A nanobody against a cupin type-2 domain protein

The starting design was a 124-residue nanobody modelled against a cupin type-2 domain-containing protein from an unclassified Candidatus Tectomicrobia organism.

Target: MSGEGRPEGGRALAVNLGEMVRFVPGGISSRTVFKDERGQAILFCLAPGEDLLEHTAAHPAAVHILEGSGTFEMEGEVHPAAPGALFHLPARLPHAVRAEPGGKGLVFLLTMFFLPK

Starting nanobody: QVQLVESGGGLVQAGGSLRLSCAASRRLSDFDVVAWFRQAPGKEREFVAKIRIKTGKTTYGDSVKGRFTISRDKGKNTVYLQMDSLKPEDTAVYYCAAFILDTSDRSYEVLYYWGQGTQVTVSS

Predicted starting complex, target first:
């Protein structure tokens, strides 16, 4: 994907997220779907058994599970991550995401809302 | 800039051993995961092994499990792949990769850094 830039200046976009799914075997891919001064949307694809260990983000986000299965951990609880699930993360809330081992992996869209400067 | 430099590849007879090194230009603790991949001619890139730097937890591809060992030396900013009981089907270019989940400010993305690759050839 060399040379492909992010949309700037608020261009309109129509895309099928399912067609953007791409797994790195034994790894994780992240692809920016759009980004502007108000927020961004990023498509994550976790291969089976992969995880994003507990971390925080500086801005609030919504996580929509699109495909596959796994778990989403926040506030000391483990939630099923399956298609249709939505998780809202206030800024700086610790969370972790895990794709189920042996399955088809986990695909989710993370939409981040930038806090005012 | 992040640079990963592989070394230790070469020609070896079946049943032999090699140790690959992946030297990083930054502290290993700056990375979440360091991994080895390989690509044989005409085949897709295959996951070989990974190590989560913080915990030391290792994961192996099925074709190498029990024969290969990944390890880290944080003091030398280096990750190793010990390859024992080598087979001709292990012949490939081996790539070191490092992954960071960048969550700084408005960033939220997995960043990959790749080495140039080192050739391993296992003769029958």
């Amino acid at each position: 994907m060399s040379g492909e830039g992010r949309p700037e200046g608020g261009r309109a976009l129509a895309v099928n997220l399912g067609e953007m799914v791409r797994f790195v075997p034994g790894g994780i891919s992240s692809r920016t779907v759009f980004k502007d001064e108000r927020g961004q949307a990023i498509l994550f694809c976790l291969a089976p058994g992969e995880d994003l260990l507990e971390h925080t983000a500086a801005h609030p986000a919504a996580v929509h599970i699109l495909e596959g299965s796994g778990t989403f951990e926040m506030e000391g609880e483990v939630h099923p991550a399956a298609p249709g699930a939505l998780f809202h993360l206030p800024a700086r809330l610790p969370h972790a995401v895990r794709a189920e081992p042996g399955g088809k992996g986990l695909v989710f869209l993370l939409t981040m809302f930038f806090l005012p400067k | 800039q992040v640079q990963l430099v592989e070394s230790g590849g070469g020609l070896v007879q079946a049943g032999g051993s090699l140790r690959l090194s992946c030297a990083a230009s930054r502290r290993l603790s700056d990375f979440d995961v360091v991994a080895w991949f390989r690509q044989a001619p005409g085949k897709e890139r295959e996951f070989v092994a990974k190590i989560r730097i913080k915990t030391g937890k290792t994961t192996y591809g099925d074709s190498v499990k029990g024969r290969f060992t990944i390890s880290r030396d944080k003091g030398k900013n280096t990750v190793y792949l010990q390859m024992d009981s080598l087979k001709p089907e292990d012949t490939a270019v081996y790539y070191c990769a490092a992954f960071i989940l960048d969550t700084s400010d408005r960033s939220y993305e997995v960043l990959y850094y790749w080495g140039q690759g080192t050739q391993v050839t296992v003769s029958s």

Numbering runs sequentially along each chain, not by an antibody scheme. The nanobody's CDR3 lay across the target's strands and neighbouring loops, while CDR2 met the target's acidic Glu50 and Asp51. All structures and binding effects here are computed, not measured, and may be mistaken. Each variant was built on, and compared with, the best design so far, the incumbent.

The first variant was L101F, in CDR3, where leucine packed against the target's Leu52 and His55. The model suggested that it enhanced recognition, and it became the incumbent. Phenylalanine kept those neighbours and reached the target's Phe44, probably filling the hydrophobic space better.

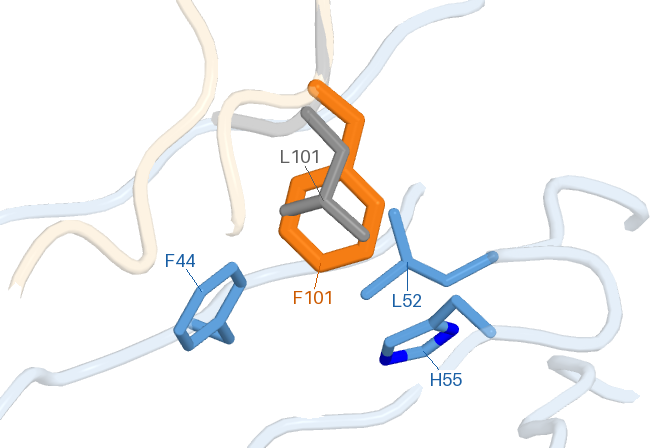
L101F beside target Phe44, Leu52 and His55, with the old side chain gray, the new one orange and target residues blue. Only one of the repeated predictions is pictured each time, with dashes for its possible hydrogen bonds; the text follows the consensus of the predictions, so the two can differ.

Y108D replaced a CDR3 tyrosine that nestled among the target's Ile42, Phe44, His55, Ala57, Leu110 and Met112 and hydrogen-bonded to its His55 and His95. The incumbent was predicted to remain by far the better binder. Aspartate lost the hydrogen bonds and some packing, and likely paid heavily for putting charge in a largely nonpolar pocket.

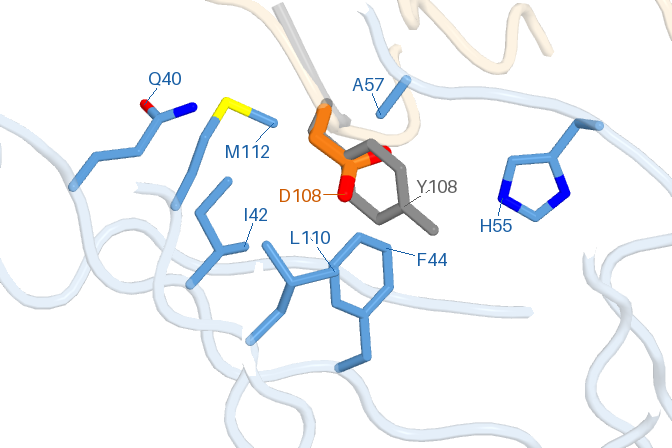
Y108D with target Ile42, Phe44, His55, Leu110 and Met112.

R52K changed a CDR2 arginine that formed a salt bridge with the target's Asp51 and leaned on its Leu53. Predicted binding hardly moved, so arginine stayed. Lysine lost the packing but kept the salt bridge, which apparently sufficed here.

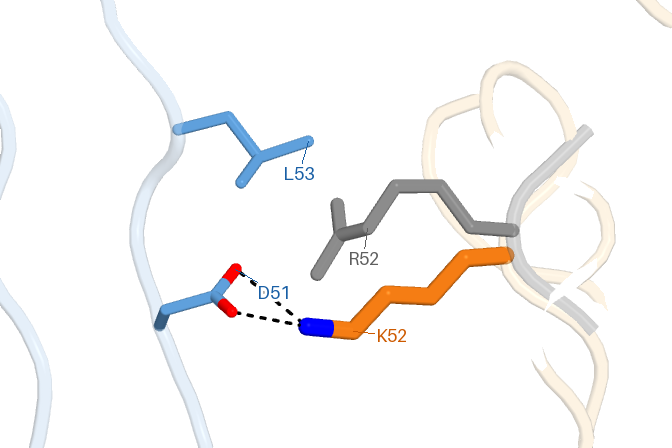
R52K with target Asp51 and Leu53.

Y108M returned to the tyrosine in the histidine-lined pocket. The model suggested that it hindered recognition. Methionine preserved most of the packing but bonded to neither histidine, implying that hydrophobic bulk alone was insufficient.

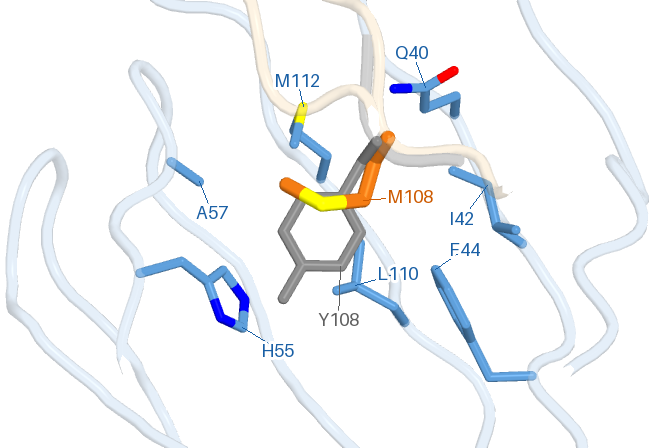
Y108M with target Ile42, Phe44, His55, Ala57 and Met112.

Y108T put a small alcohol in place of the same ring and its histidine-binding hydroxyl. The incumbent again came out ahead in predicted binding. Threonine touched only the target's Ile42, Phe44 and Leu110, and was presumably too short to reach the histidines.

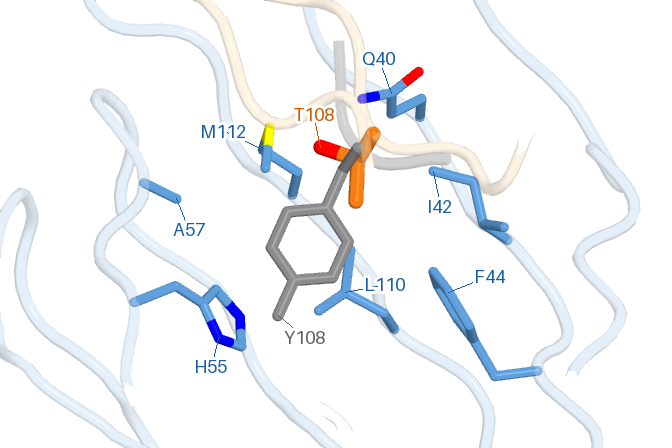
Y108T with target Ile42, Phe44, His55 and Leu110.

F99R altered a CDR3 phenylalanine that merely grazed the target's Gly27. It was predicted to improve binding and was carried forward. Arginine packed on the target's Ile28 and formed a salt bridge with its Glu50, plausibly putting an underused position to work. The binder's Arg52 also gained a hydrogen bond to the backbone of target Asp51.

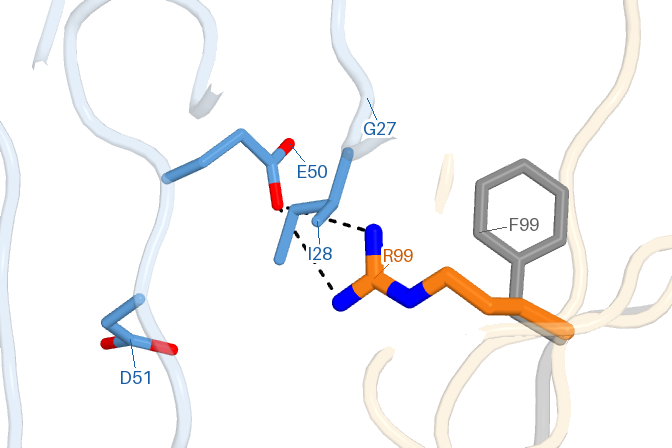
F99R with target Gly27, Ile28, Glu50 and Asp51.

R52K was then retried, with arginine now holding both the side chain and backbone of the target's Asp51 and touching its Leu53. This time the model suggested poorer recognition. Lysine made the same contacts, so they did not explain the decline.

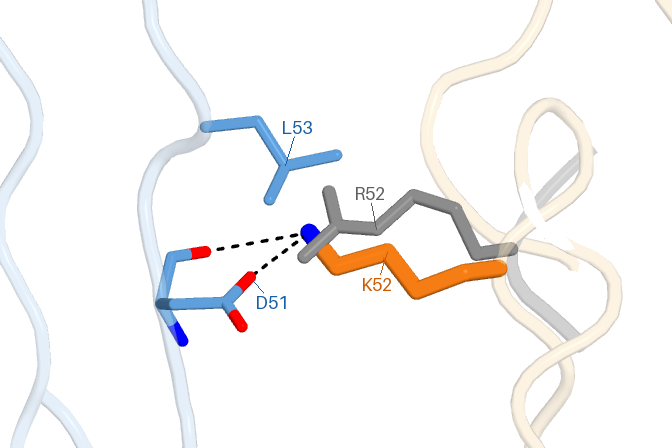
R52K beside target Asp51 and Leu53.

R52I exchanged that Asp51-binding arginine for a branched hydrophobe. The incumbent was expected to remain the stronger binder. Isoleucine only brushed the target's Leu53, and the binder's Lys50 lost a hydrogen bond to target Gly26. Giving up the polar grip on Asp51 was the likely cost.

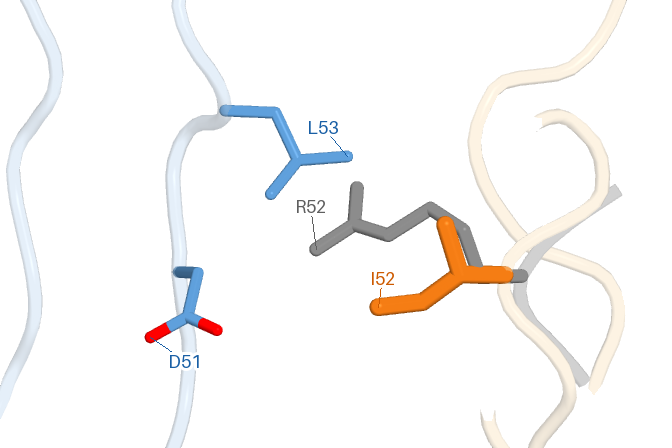
R52I with target Asp51 and Leu53.

T58I changed a CDR2 threonine with no lasting target contact. It had essentially no predicted effect on binding and was not kept. Isoleucine also stayed clear of the target, which probably explained the tie.

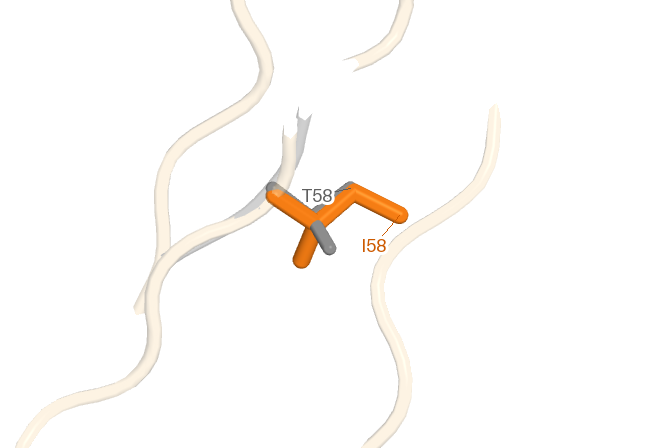
T58I, with no target residue close enough to draw.

R52K+D105Q+R106W+V110A combined the lysine swap beside target Asp51 with three CDR3 changes. Asp105 had hydrogen-bonded to the target's His59, Arg106 had packed on its His59 and Phe114, and Val110 on its Ile28. The model suggested that recognition suffered greatly. Gln105 and Trp106 still touched His59, but Trp106's backbone bonded to target Lys35 instead of Gln40. Ala110 lost Ile28, and Lys52 lacked the bond to Asp51's backbone. No single change could be blamed.

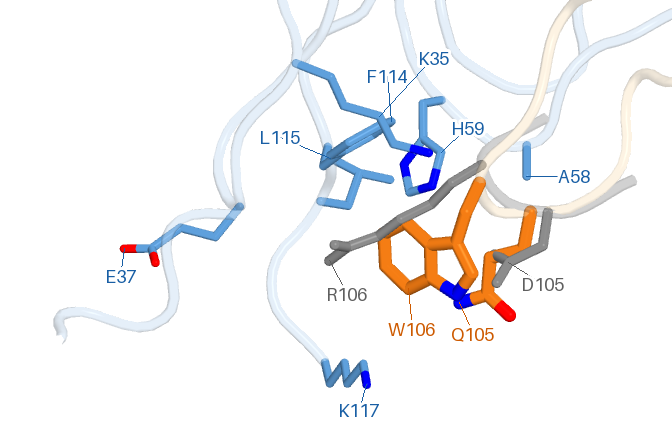
R106W and D105Q with target Lys35, His59, Phe114 and Lys117.

Y108W offered a larger ring in place of the tyrosine bonded to the target's His55 and His95. The incumbent was predicted to bind far better. Tryptophan packed against the same residues yet made neither hydrogen bond, suggesting that the pocket needed tyrosine's particular shape and hydroxyl.

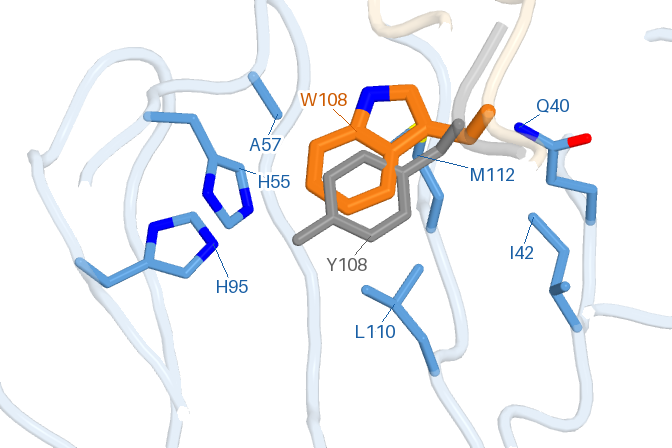
Y108W with target His55, Ala57, His95, Leu110 and Met112.

K50T shortened a CDR2 lysine that paired with the target's Glu50 and hydrogen-bonded to the backbone of its Gly26. It weakened predicted binding. Threonine barely reached Gly26 and lost both interactions, which may have mattered in this incumbent.

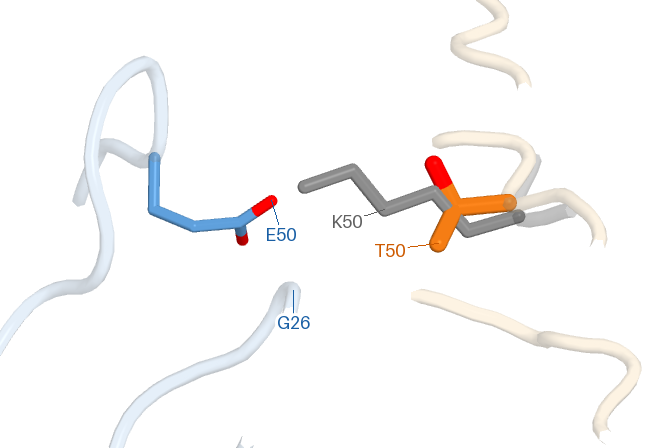
K50T with target Gly26 and Glu50.

V33A+R52K+K54R+T58I changed the arginine on target Asp51 and Leu53, along with three residues lacking steady contacts, Val33 in CDR1 and Lys54 and Thr58 in CDR2. The model suggested enhanced recognition, and all four changes were carried forward. Lys52 now bridged the target's Glu50 and Asp51, while Arg54 packed on its Leu53 and bonded to the backbone of its Glu54. The binder's Thr55 also reached Leu53, whereas Ala33 and Ile58 made no steady contact. The broader CDR2 footprint may have helped, but the credit belonged to the set.

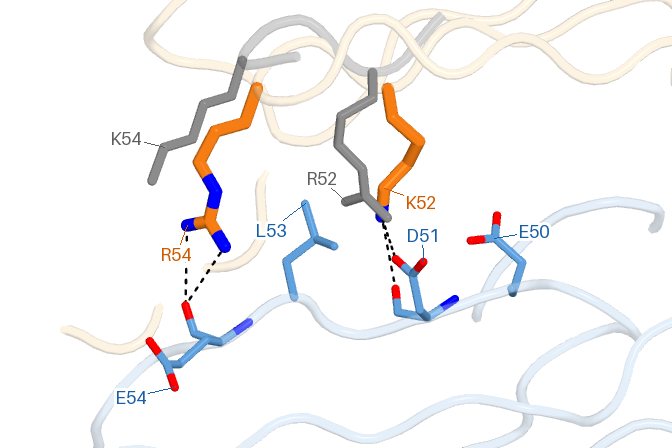
R52K and K54R with target Glu50, Asp51, Leu53 and Glu54.

K52Y+D105F+V110I+Y112R replaced that bridging lysine and the binder residues touching target His59, Ile28 and Val24, respectively. The incumbent kept a large lead in predicted binding. Tyr52 offered hydrogen bonds but no salt bridges, Phe105 scarcely met His59, and Arg112 lost Val24, although Ile110 added packing on target Ser30. The losses probably accumulated, but could not be separated.

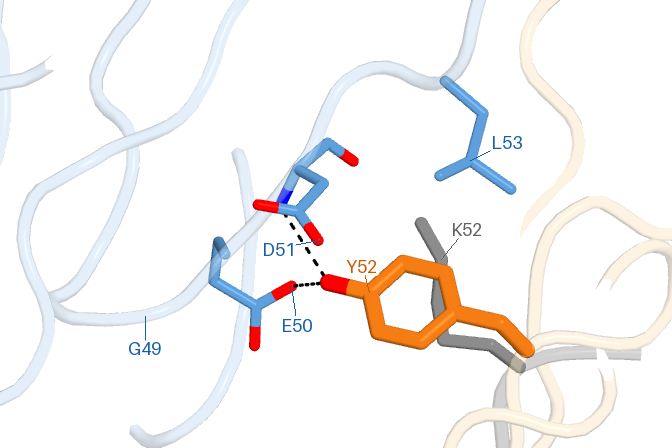
K52Y with target Glu50, Asp51 and Leu53.

K50N revisited the lysine that engaged the target's Glu50 and Gly26. Predicted binding was about unchanged, and lysine stayed. Asparagine only skimmed Glu50, while the binder's Lys57 gained a hydrogen bond to the backbone of target Gly49. Unlike in the threonine variant, the binder's Lys52 had joined Arg99 on Glu50, perhaps making Lys50 dispensable.

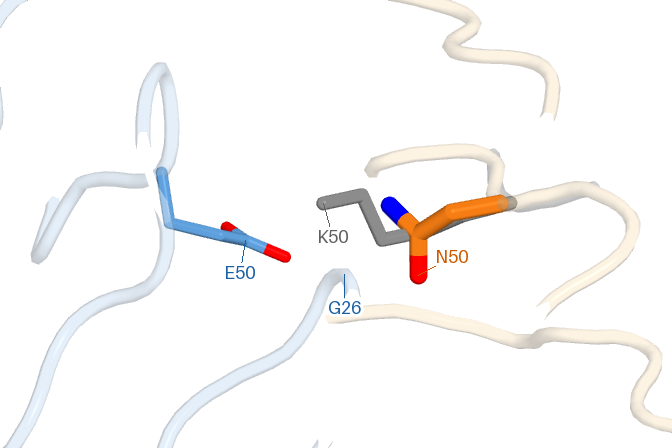
K50N with target Gly26 and Glu50.

R99F reverted the arginine that contacted the target's Ile28 and Glu50. The model suggested much poorer recognition. Phenylalanine again only grazed target Gly27, and the binder's Lys50, Lys52 and Thr55 lost packing, so arginine may also have helped to seat CDR2.

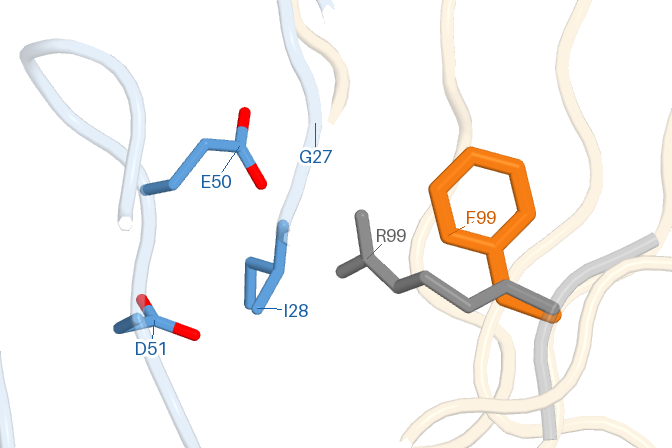
R99F with target Gly27, Ile28, Glu50 and Asp51.

Y108W was tried on the newer incumbent, whose tyrosine still bonded to the target's His55 and His95. The incumbent was again predicted to be far stronger. Tryptophan lost those bonds and traded target Phe44 for Thr56. Framework contacts with the target's Val24 and Pro25 also vanished, hinting that the bulkier ring disturbed the overall fit.

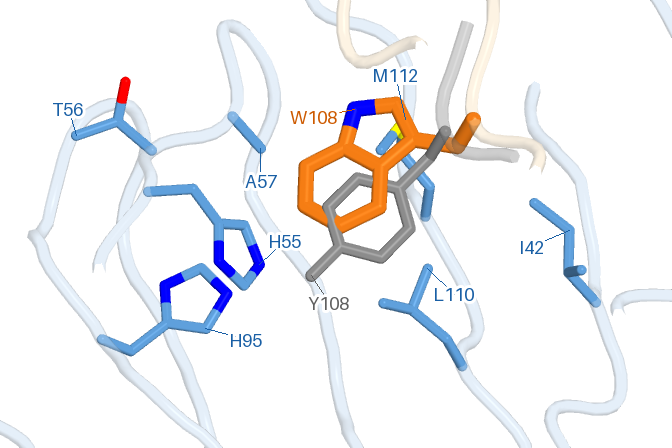
Y108W with target His55, Thr56, Ala57, His95 and Met112.

The best design overall carried V33A+R52K+K54R+T58I+F99R+L101F. It was predicted to bind far better than the start, with a confidently modelled interface.

Final nanobody: QVQLVESGGGLVQAGGSLRLSCAASRRLSDFDAVAWFRQAPGKEREFVAKIKIRTGKITYGDSVKGRFTISRDKGKNTVYLQMDSLKPEDTAVYYCAARIFDTSDRSYEVLYYWGQGTQVTVSS

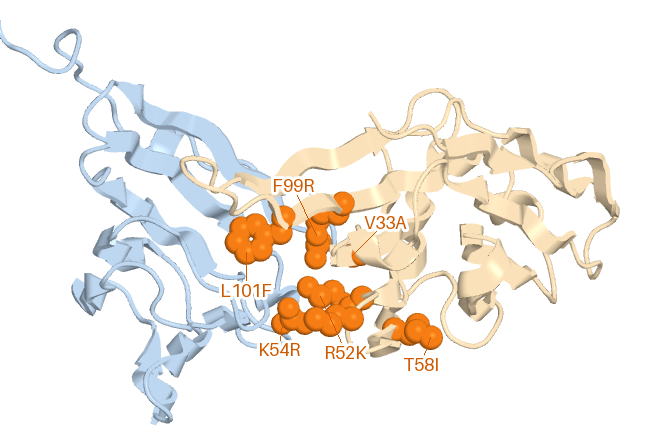
The final complex, with the target pale blue, the binder pale orange and side chains differing from the start as orange spheres.

The predictions favored an aromatic anchor with basic residues nearby. At binder position 108 they favored tyrosine, filling the pocket and bonding to the target's His55 and His95; aspartate, methionine, threonine and tryptophan all fared worse. Position 101 preferred phenylalanine to leucine against target Phe44, Leu52 and His55. The target's Glu50 and Asp51 called for arginine at binder position 99 and a basic residue at 52, with the choice of lysine or arginine depending on context. Lys50 was replaceable by asparagine in the final setting, though threonine had hurt earlier.

The binder's Arg54, Asp105, Arg106, Val110 and Tyr112 extended the interface, as did framework Phe37 and Phe47, but none was tested alone. Above all, the predictions argued against replacing the anchoring tyrosine or putting hydrophobic side chains at binder positions 52 and 99, opposite the target's acidic patch.